Interviewer: How does a binder grip a helical surface where small hydrophobic side chains lie among charged and polar ones? That is the problem posed by this site on a DUF721 domain-containing protein from Thiomonas.

The target sequence is: MRAINSHARNDRFSLLLHREAAGAVARDEALLVRAEAILRSWKQSNGINACRDWDEWLSLIARGPSVVVQVMVSEDEYATRLRQSSPFSVLVPPRKRWALLKEAKHEQGAA

The starting binder, a nanobody, is: QVQLVESGGGLVQAGDSLRLACAASGITGGTVIMGWFRQAPGKEREYIARISLSEGSTYYADSVKGRYTISRDNAKNTAYLQMNSLKPEDTANYYCAAFQVYRAGGREIYSDYWGQGTQVTVSS

Structure prediction before any mutation:
Amino acid sequence: MRAINSHARNDRFSLLLHREAAGAVARDEALLVRAEAILRSWKQSNGINACRDWDEWLSLIARGPSVVVQVMVSEDEYATRLRQSSPFSVLVPPRKRWALLKEAKHEQGAA
Amino acid sequence: QVQLVESGGGLVQAGDSLRLACAASGITGGTVIMGWFRQAPGKEREYIARISLSEGSTYYADSVKGRYTISRDNAKNTAYLQMNSLKPEDTANYYCAAFQVYRAGGREIYSDYWGQGTQVTVSS
């Protein structure tokens, strides 16, 4: 099956967002506690319809900041899936998000 | 409107115990996690423990695991940090924080609150 360019671009954008967020978490681990609060709020709001990946993120957070940062920036398939459900993308300011979106589009077009 | 007040800090000897309290007022609704952080002179702030007020789940950093216990009293909106087997390396200003997420008007609102800190000094 042929690769879908919009999915690859979205995965790249998500990775770039998470690299930025991972840097922020490494500099201020309080952001990890905020991410946990977001996940728990999402689970409470969605009840039985909650995404299973939110529990996986909570499990990673329980293991500590280093494990979380490693997953946030990993290029493997596991991390790529988890970033689709991540509480960390909201931590990137809008102007930086726009810059990273442009970067992801440029990289796809240049390839 | 929201205030976090830490108490219980002081000067103790190595091997002693202390109990810190963080009293929160003005937090209403939503998901709330309370956490403890510390900052020693010349070092970056360290995340050390947290507790979910709704679920009671806890986390501890490796540096304090086994020696510190976080607990809550939801009737008083208070988190406690029991610190045992204190070492000189635990000397720091200890900060309480509360991380709130709630929904209003179809939007998620994120509010983080910090206390002023309470000093813990452990002499050898």

Designer: It has to cover the nonpolar surface while leaving polar groups a partner or access to water. All the structures and shifts in binding here come from computation, not measurement. Numbering runs sequentially along each chain rather than by an antibody scheme.

Interviewer: Can F99Q, in the binder's CDR3, be regarded as beneficial?

Designer: No, it is predicted to be highly detrimental compared with the starting design. Phe99 lies against the target's Ala30, Val33 and Arg34, and with glutamine the binder has no reliable placement. A polar amide is probably a poor substitute for a broad ring on this largely nonpolar patch.

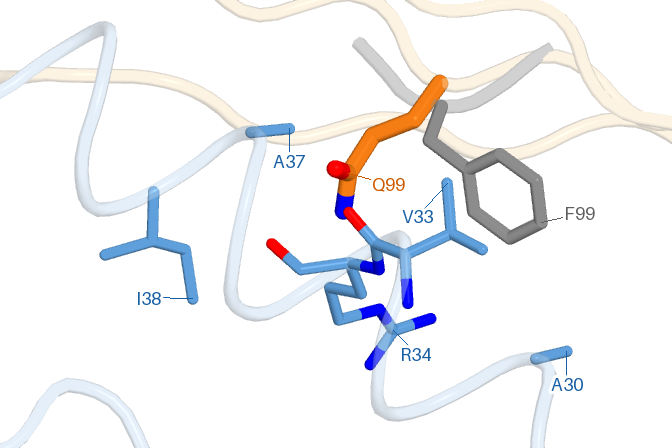
F99Q is laid onto the earlier design's pose, with the old side chain gray, the new one orange, and target residues including Ala30, Val33 and Arg34 blue. In every panel, a dashed line is a polar contact in that particular model; the text counts only contacts that most of the models share.

Interviewer: Is D112Y bad news for binding?

Designer: Yes, very bad news in the prediction. Asp112 in CDR3 forms a salt bridge with the target's Arg34. Tyrosine removes the charge and adds bulk, either of which could matter, but the resulting complex is too uncertain to interpret.

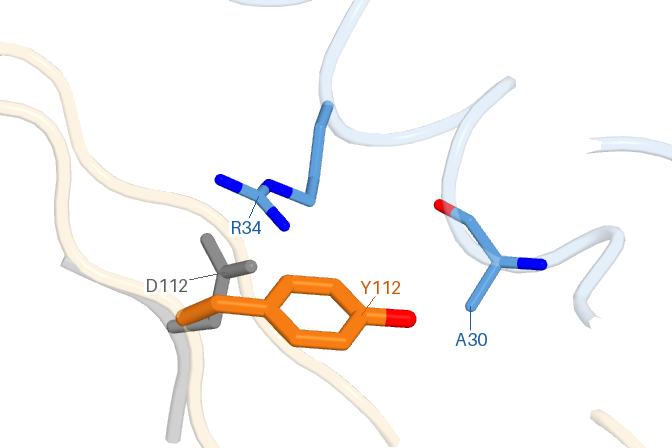
D112Y is shown with the target's Ala30 and Arg34.

Interviewer: Would A104R disrupt binding?

Designer: No, it is predicted to enhance binding. Neither alanine nor arginine at this CDR3 position keeps a steady contact with the target, so the contacts don't explain the gain. Arg104 becomes part of the best design so far, against which the next change is judged.

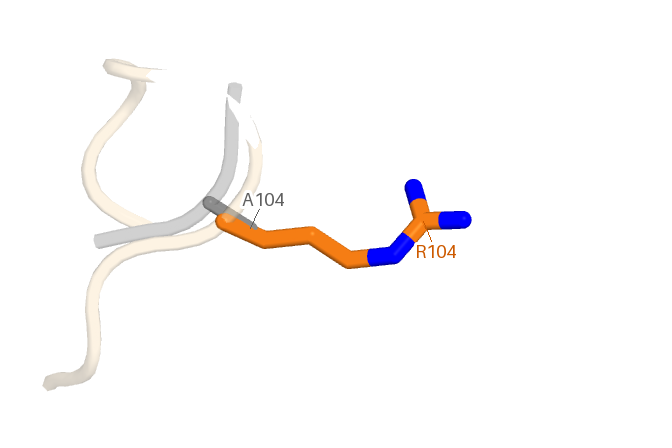
A104R is shown with no target residue near enough to draw.

Interviewer: How does T31S affect recognition of the target?

Designer: Predicted recognition suffers. Thr31 in CDR1 rests against the target's Arg40 and Ser41 and hydrogen-bonds to its Gln44. Serine keeps the hydroxyl but only grazes that region. Threonine's methyl group may both fill space and help orient the hydroxyl, and threonine stays.

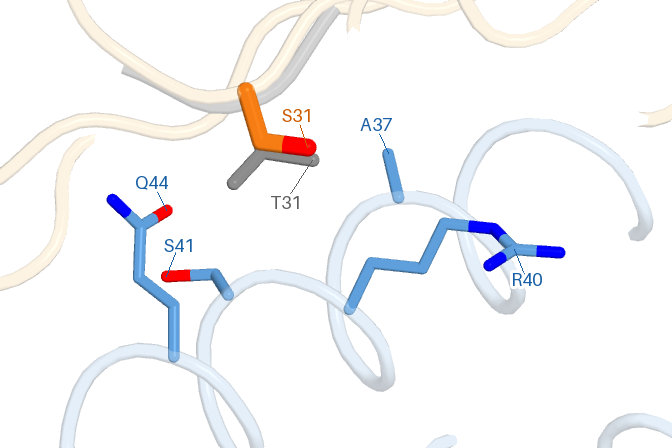
T31S is shown with the target's Ala37, Arg40, Ser41 and Gln44.

Interviewer: Is S54R+E108D beneficial for engaging the target?

Designer: Yes, the pair is predicted to be beneficial, and both changes carry forward. Ser54 in CDR2 has no steady partner, whereas the longer arginine reaches the target's Gln44, packing against it and forming a hydrogen bond. In CDR3, Asp108 keeps the hydrogen bond that glutamate makes to the target's Trp42. The new contact is a plausible explanation, but neither change is tried alone.

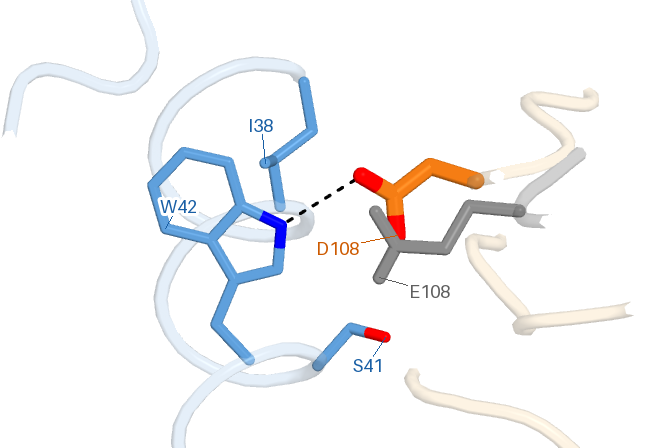
E108D is shown with the target's Ile38, Ser41 and Trp42.

Interviewer: Is R107Y bad news for the binder?

Designer: Neither good nor bad, as predicted binding is about the same. Neither side chain at this CDR3 position holds on to the target. The binder's Tyr59 loses contact with the target's Pro65, at no evident cost. The best design so far keeps Arg107.

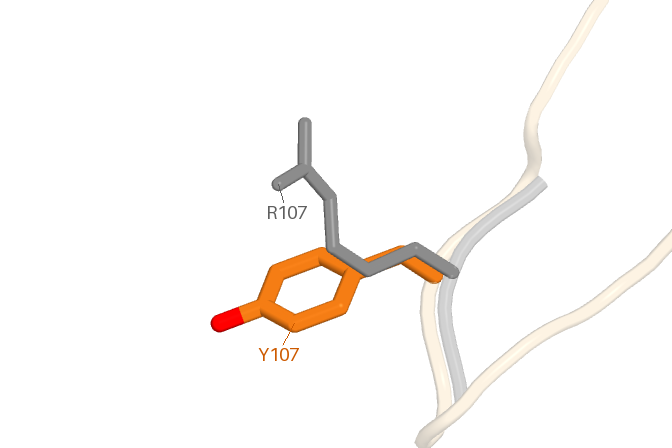
R107Y is shown with no target residue within drawing range.

Interviewer: Would T31W disrupt binding to the target?

Designer: Yes, modelled binding is severely disrupted. Tryptophan still hydrogen-bonds to the target's Gln44 and adds a bond to the backbone of its Arg40. However, it gives up contact with the target's Ala37, the binder's Ser52 and Glu55 stop packing against Arg40, and the binder's Tyr47 leaves the target's Pro65. The large ring seems to make its own contacts at its neighbours' expense.

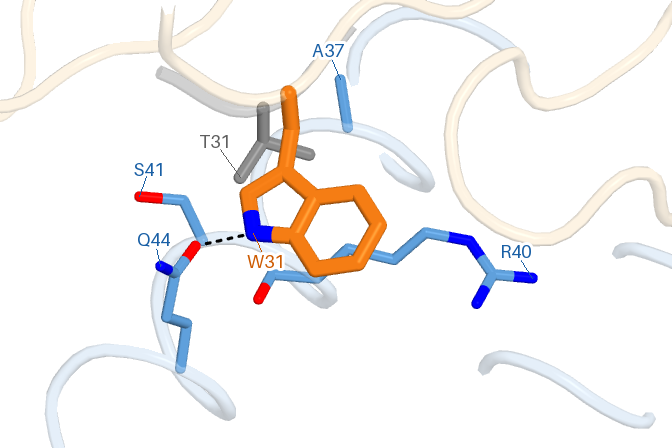
T31W is shown beside the target's Ala37, Arg40, Ser41 and Gln44.

Interviewer: What does I33T+F99L do to recognition?

Designer: Recognition is expected to suffer greatly. Ile33 in CDR1 covers the target's Val33, Glu36 and Ala37, adjoining the patch under the binder's Phe99. With both replaced, no dependable arrangement emerges. Shrinking both side chains and making one polar probably erodes the hydrophobic centre, though their shares of the loss are unknown.

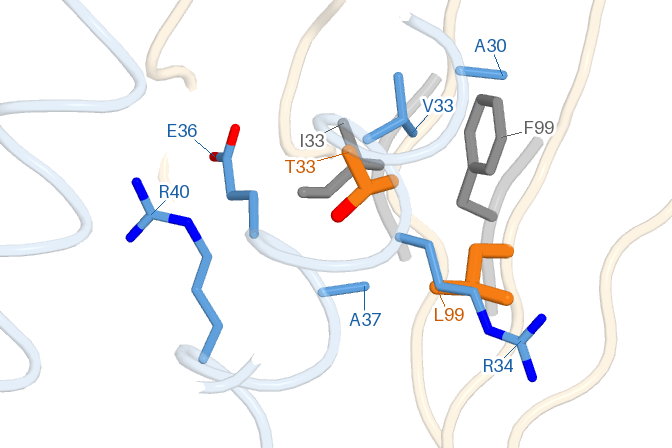
I33T+F99L is shown with target residues including Ala30, Val33, Glu36 and Ala37.

Interviewer: Can T31S+R103H be counted as beneficial?

Designer: No, it is computed to be strongly detrimental. The binder's Ser31 hydrogen-bonds to the backbone of the target's Ala37 and no longer to its Gln44. Arg103 in CDR3 brushes the target's Ser41, Trp42 and Ser45, while histidine brushes only Ser45. The binder's Tyr47 also loses the target's Pro65. T31S is unfavorable alone, but in an earlier design, so the further drop can't be pinned on histidine.

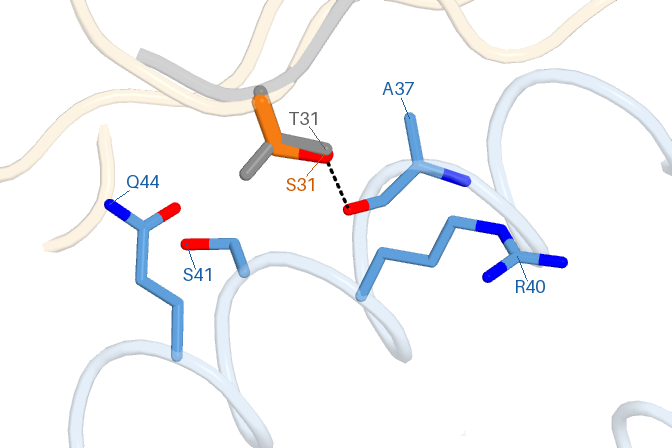
T31S is shown near the target's Ala37, Arg40, Ser41 and Gln44.

Interviewer: Is T31I+Y110F bad news?

Designer: Yes, the prediction makes it bad news. The binder's Ile31 preserves threonine's packing but cannot hydrogen-bond to the target's Gln44. Phe110 in CDR3 lies against the target's Arg34 and Ile38, as tyrosine does. Each change removes a hydroxyl, and although the lost Gln44 bond is the visible difference, either could contribute.

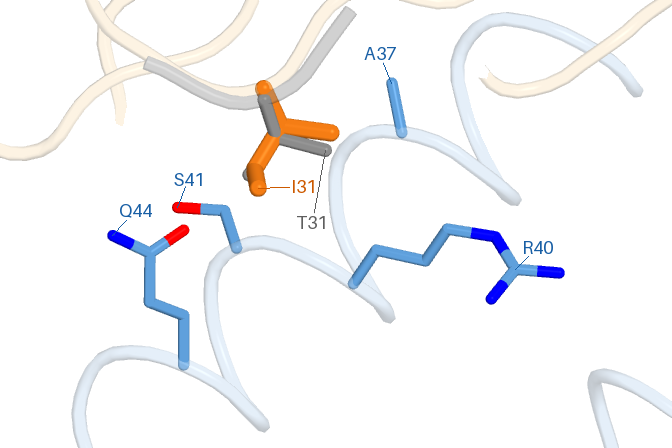
T31I is shown with the target's Ala37, Arg40, Ser41 and Gln44.

Interviewer: Would S52W+F99I disrupt binding?

Designer: Yes, predicted binding falls sharply. Trp52 in CDR2 touches the target's Arg40 as serine does, but the binder's Glu55 loses its packing and salt bridge there, and its Tyr47 loses the target's Pro65. The binder's Ile99 keeps the target's Val33 and Arg34 but misses Ala30. Crowding around Arg40 and thinner hydrophobic cover are both possible causes.

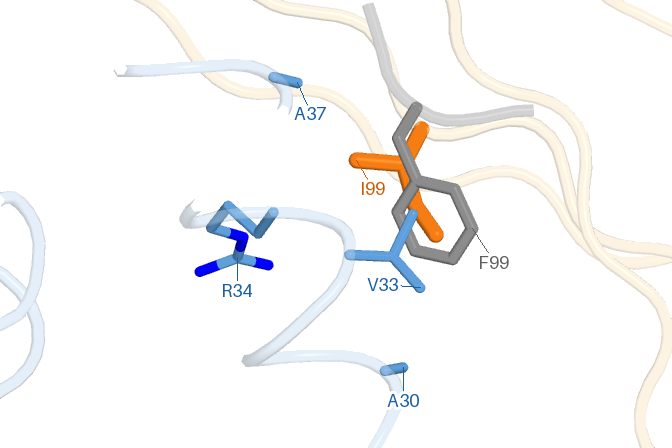
F99I is shown with the target's Ala30, Val33, Arg34 and Ala37.

Interviewer: What is the effect of E55G on recognition?

Designer: Modelled recognition suffers badly. Glu55 in CDR2 lies along the target's Arg40 and pairs with its charge. Glycine does neither, and the binder's Tyr47 again parts from the target's Pro65. This single change suggests that the salt bridge matters, though glycine may also loosen the loop.

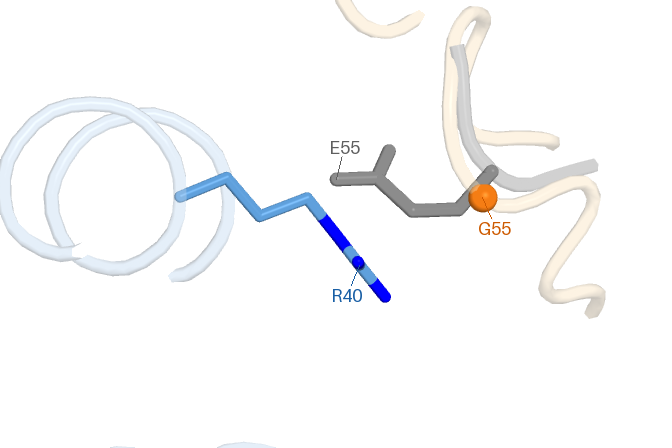
E55G is shown with the target's Arg40.

Interviewer: Can Y102P be regarded as beneficial for engagement?

Designer: Yes, it is predicted to be beneficial, and Pro102 joins the best design so far. Tyr102 in CDR3 only skims the target's Ser41, and proline has no steady contact. The differences appear further along the loop. The binder's Arg107 now meets the target's Trp42, its Asp108 trades a hydrogen bond to Trp42 for packing against the target's Val90, and its Tyr110 gains a hydrogen bond to the target's Arg34. Proline restricts the backbone, so it may favor a loop shape that presents these residues better.

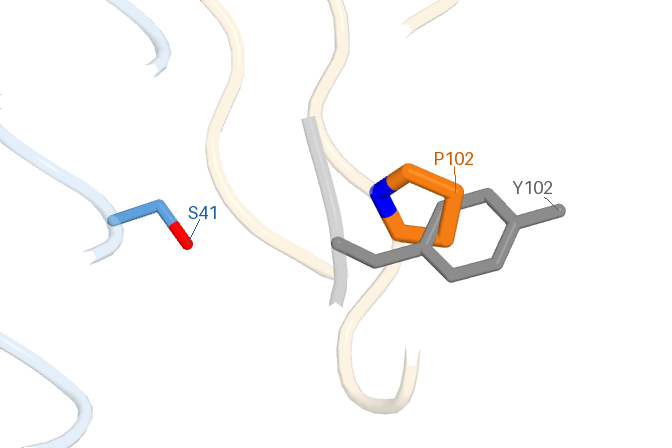
Y102P is shown with the target's Ser41.

Interviewer: Is S52E bad news for binding?

Designer: No, it is predicted to be neither good nor bad. Glutamate, like serine, rests against the target's Arg40, without forming a salt bridge. The binder's Glu55 loses its packing there and its Ser57 loses a hydrogen bond to the same arginine, while its Tyr110 gains contact with the target's Ile38. These shifts may roughly cancel, and Ser52 stays.

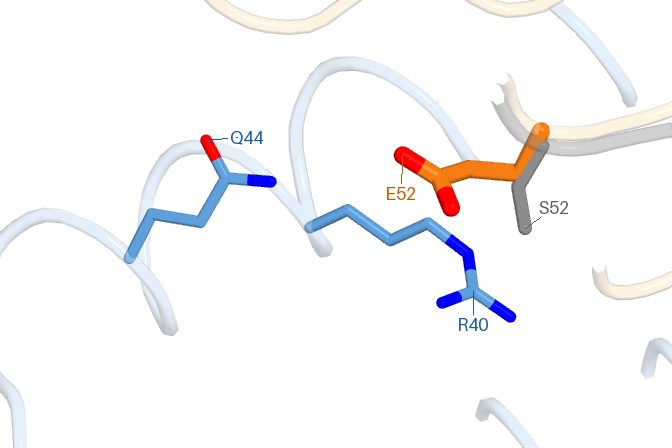
S52E is shown with the target's Arg40 and Gln44.

Interviewer: Would T31V+F99I disrupt binding?

Designer: Yes, a large disruption is predicted. The binder's Val31 mimics threonine's shape and packing but lacks the bond to the target's Gln44, and its Ile99 again misses the target's Ala30. Elsewhere, the binder's Tyr47, Arg54 and Arg107 lose their packing against the target's Pro65, Gln44 and Trp42, respectively. A new contact from the binder's Tyr110 to the target's Leu91 apparently doesn't compensate. Neither change can be blamed alone.

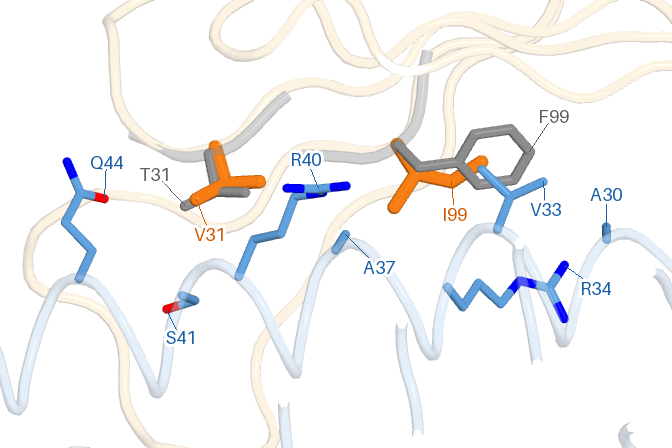
T31V+F99I is shown with target residues including Ala30, Val33, Arg40 and Gln44.

Interviewer: How does Y110E affect recognition?

Designer: Computed recognition suffers heavily. The binder's Tyr110 hydrogen-bonds to the target's Arg34 and lies against both that residue and the target's Val90. Glutamate might seem a natural partner for arginine, yet it makes no lasting contact, and the binder's Tyr47, Arg107 and Asp108 lose packing too. The ring probably supports the loop against the target in a way that charge alone cannot.

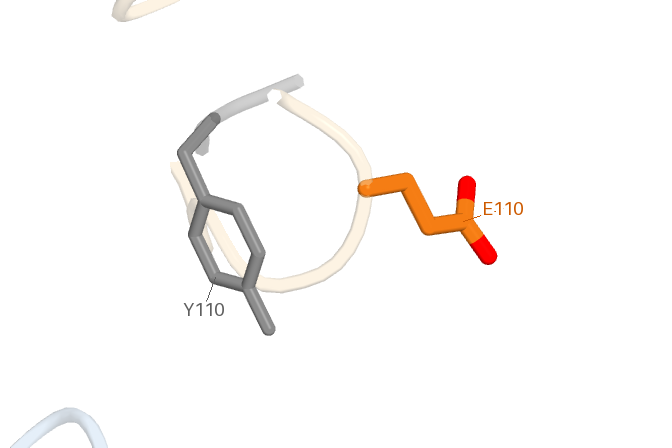
Y110E is shown with the old binder laid onto the new pose and no target residue close enough to draw.

Interviewer: Is T31P beneficial for engaging the target?

Designer: No, it is predicted to be detrimental. Proline touches the target's Arg40, Ser41 and Gln44, but loses threonine's contact with Ala37 and its hydrogen bond to Gln44. The binder's Arg54 picks up a bond to Gln44 and some packing is gained elsewhere, while its Ser57 and Tyr110 lose their bonds to the target's Arg40 and Arg34. The missing hydroxyl and the constrained backbone may both count.

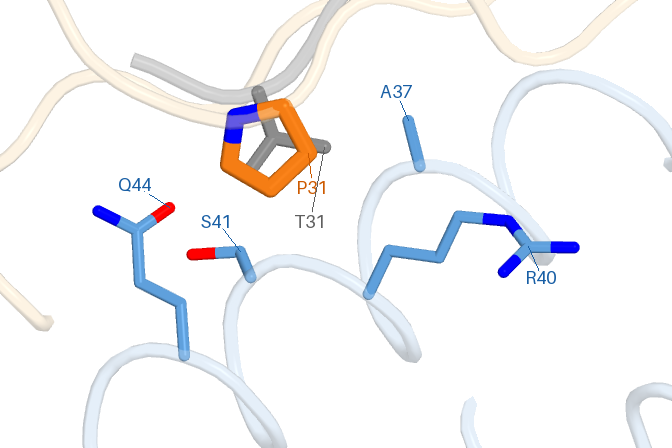
T31P is shown with the target's Ala37, Arg40, Ser41 and Gln44.

Interviewer: Is E55P+F99Y bad news for the binder?

Designer: Yes, very bad news for predicted binding, and the binder can't be placed with any certainty. Proline removes the acid that pairs with the target's Arg40, while tyrosine adds a hydroxyl to the ring covering its Ala30, Val33 and Arg34. Losing Glu55 is already costly in E55G, so this trial doesn't reveal whether Tyr99 alone is tolerated.

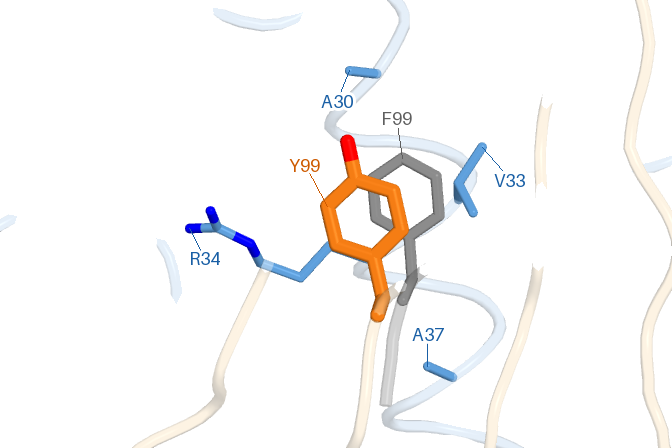
F99Y is shown with the target's Ala30, Val33, Arg34 and Ala37.

Interviewer: Which design is best overall?

Designer: The one carrying S54R+Y102P+A104R+E108D. It is predicted to bind far better than the starting design, and its interface is modelled with confidence.

Its sequence is: QVQLVESGGGLVQAGDSLRLACAASGITGGTVIMGWFRQAPGKEREYIARISLREGSTYYADSVKGRYTISRDNAKNTAYLQMNSLKPEDTANYYCAAFQVPRRGGRDIYSDYWGQGTQVTVSS

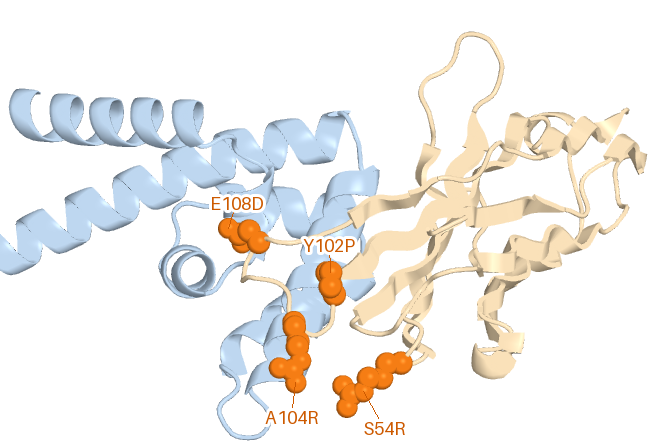
The whole final complex is shown with the target pale blue, the binder pale orange, and the side chains that differ from the start as orange spheres.

Interviewer: What does this target want from a binder?

Designer: The predictions favor hydrophobic cover over the target's Ala30, Val33 and Ala37, with polar partners around it. The binder's Phe99, Ile33 and Val101 supply that cover, joined by framework residues Phe37, Tyr47 and Trp114, although of these only Phe99 is changed on its own.

For the target's Arg34, they favor an acid at binder position 112 and tyrosine at 110. For its Arg40, they favor an acid at binder position 55. For its Gln44, they favor threonine at binder position 31, which is small, branched and able to hydrogen-bond. They also favor the binder's Arg54 and Asp108 as a pair, and Pro102 and Arg104, which help without steadily touching the target.

They disfavor removing the acids at binder positions 55 and 112, replacing the rings at 99 and 110 with flexible polar side chains, and making position 31 smaller, bulkier or nonpolar.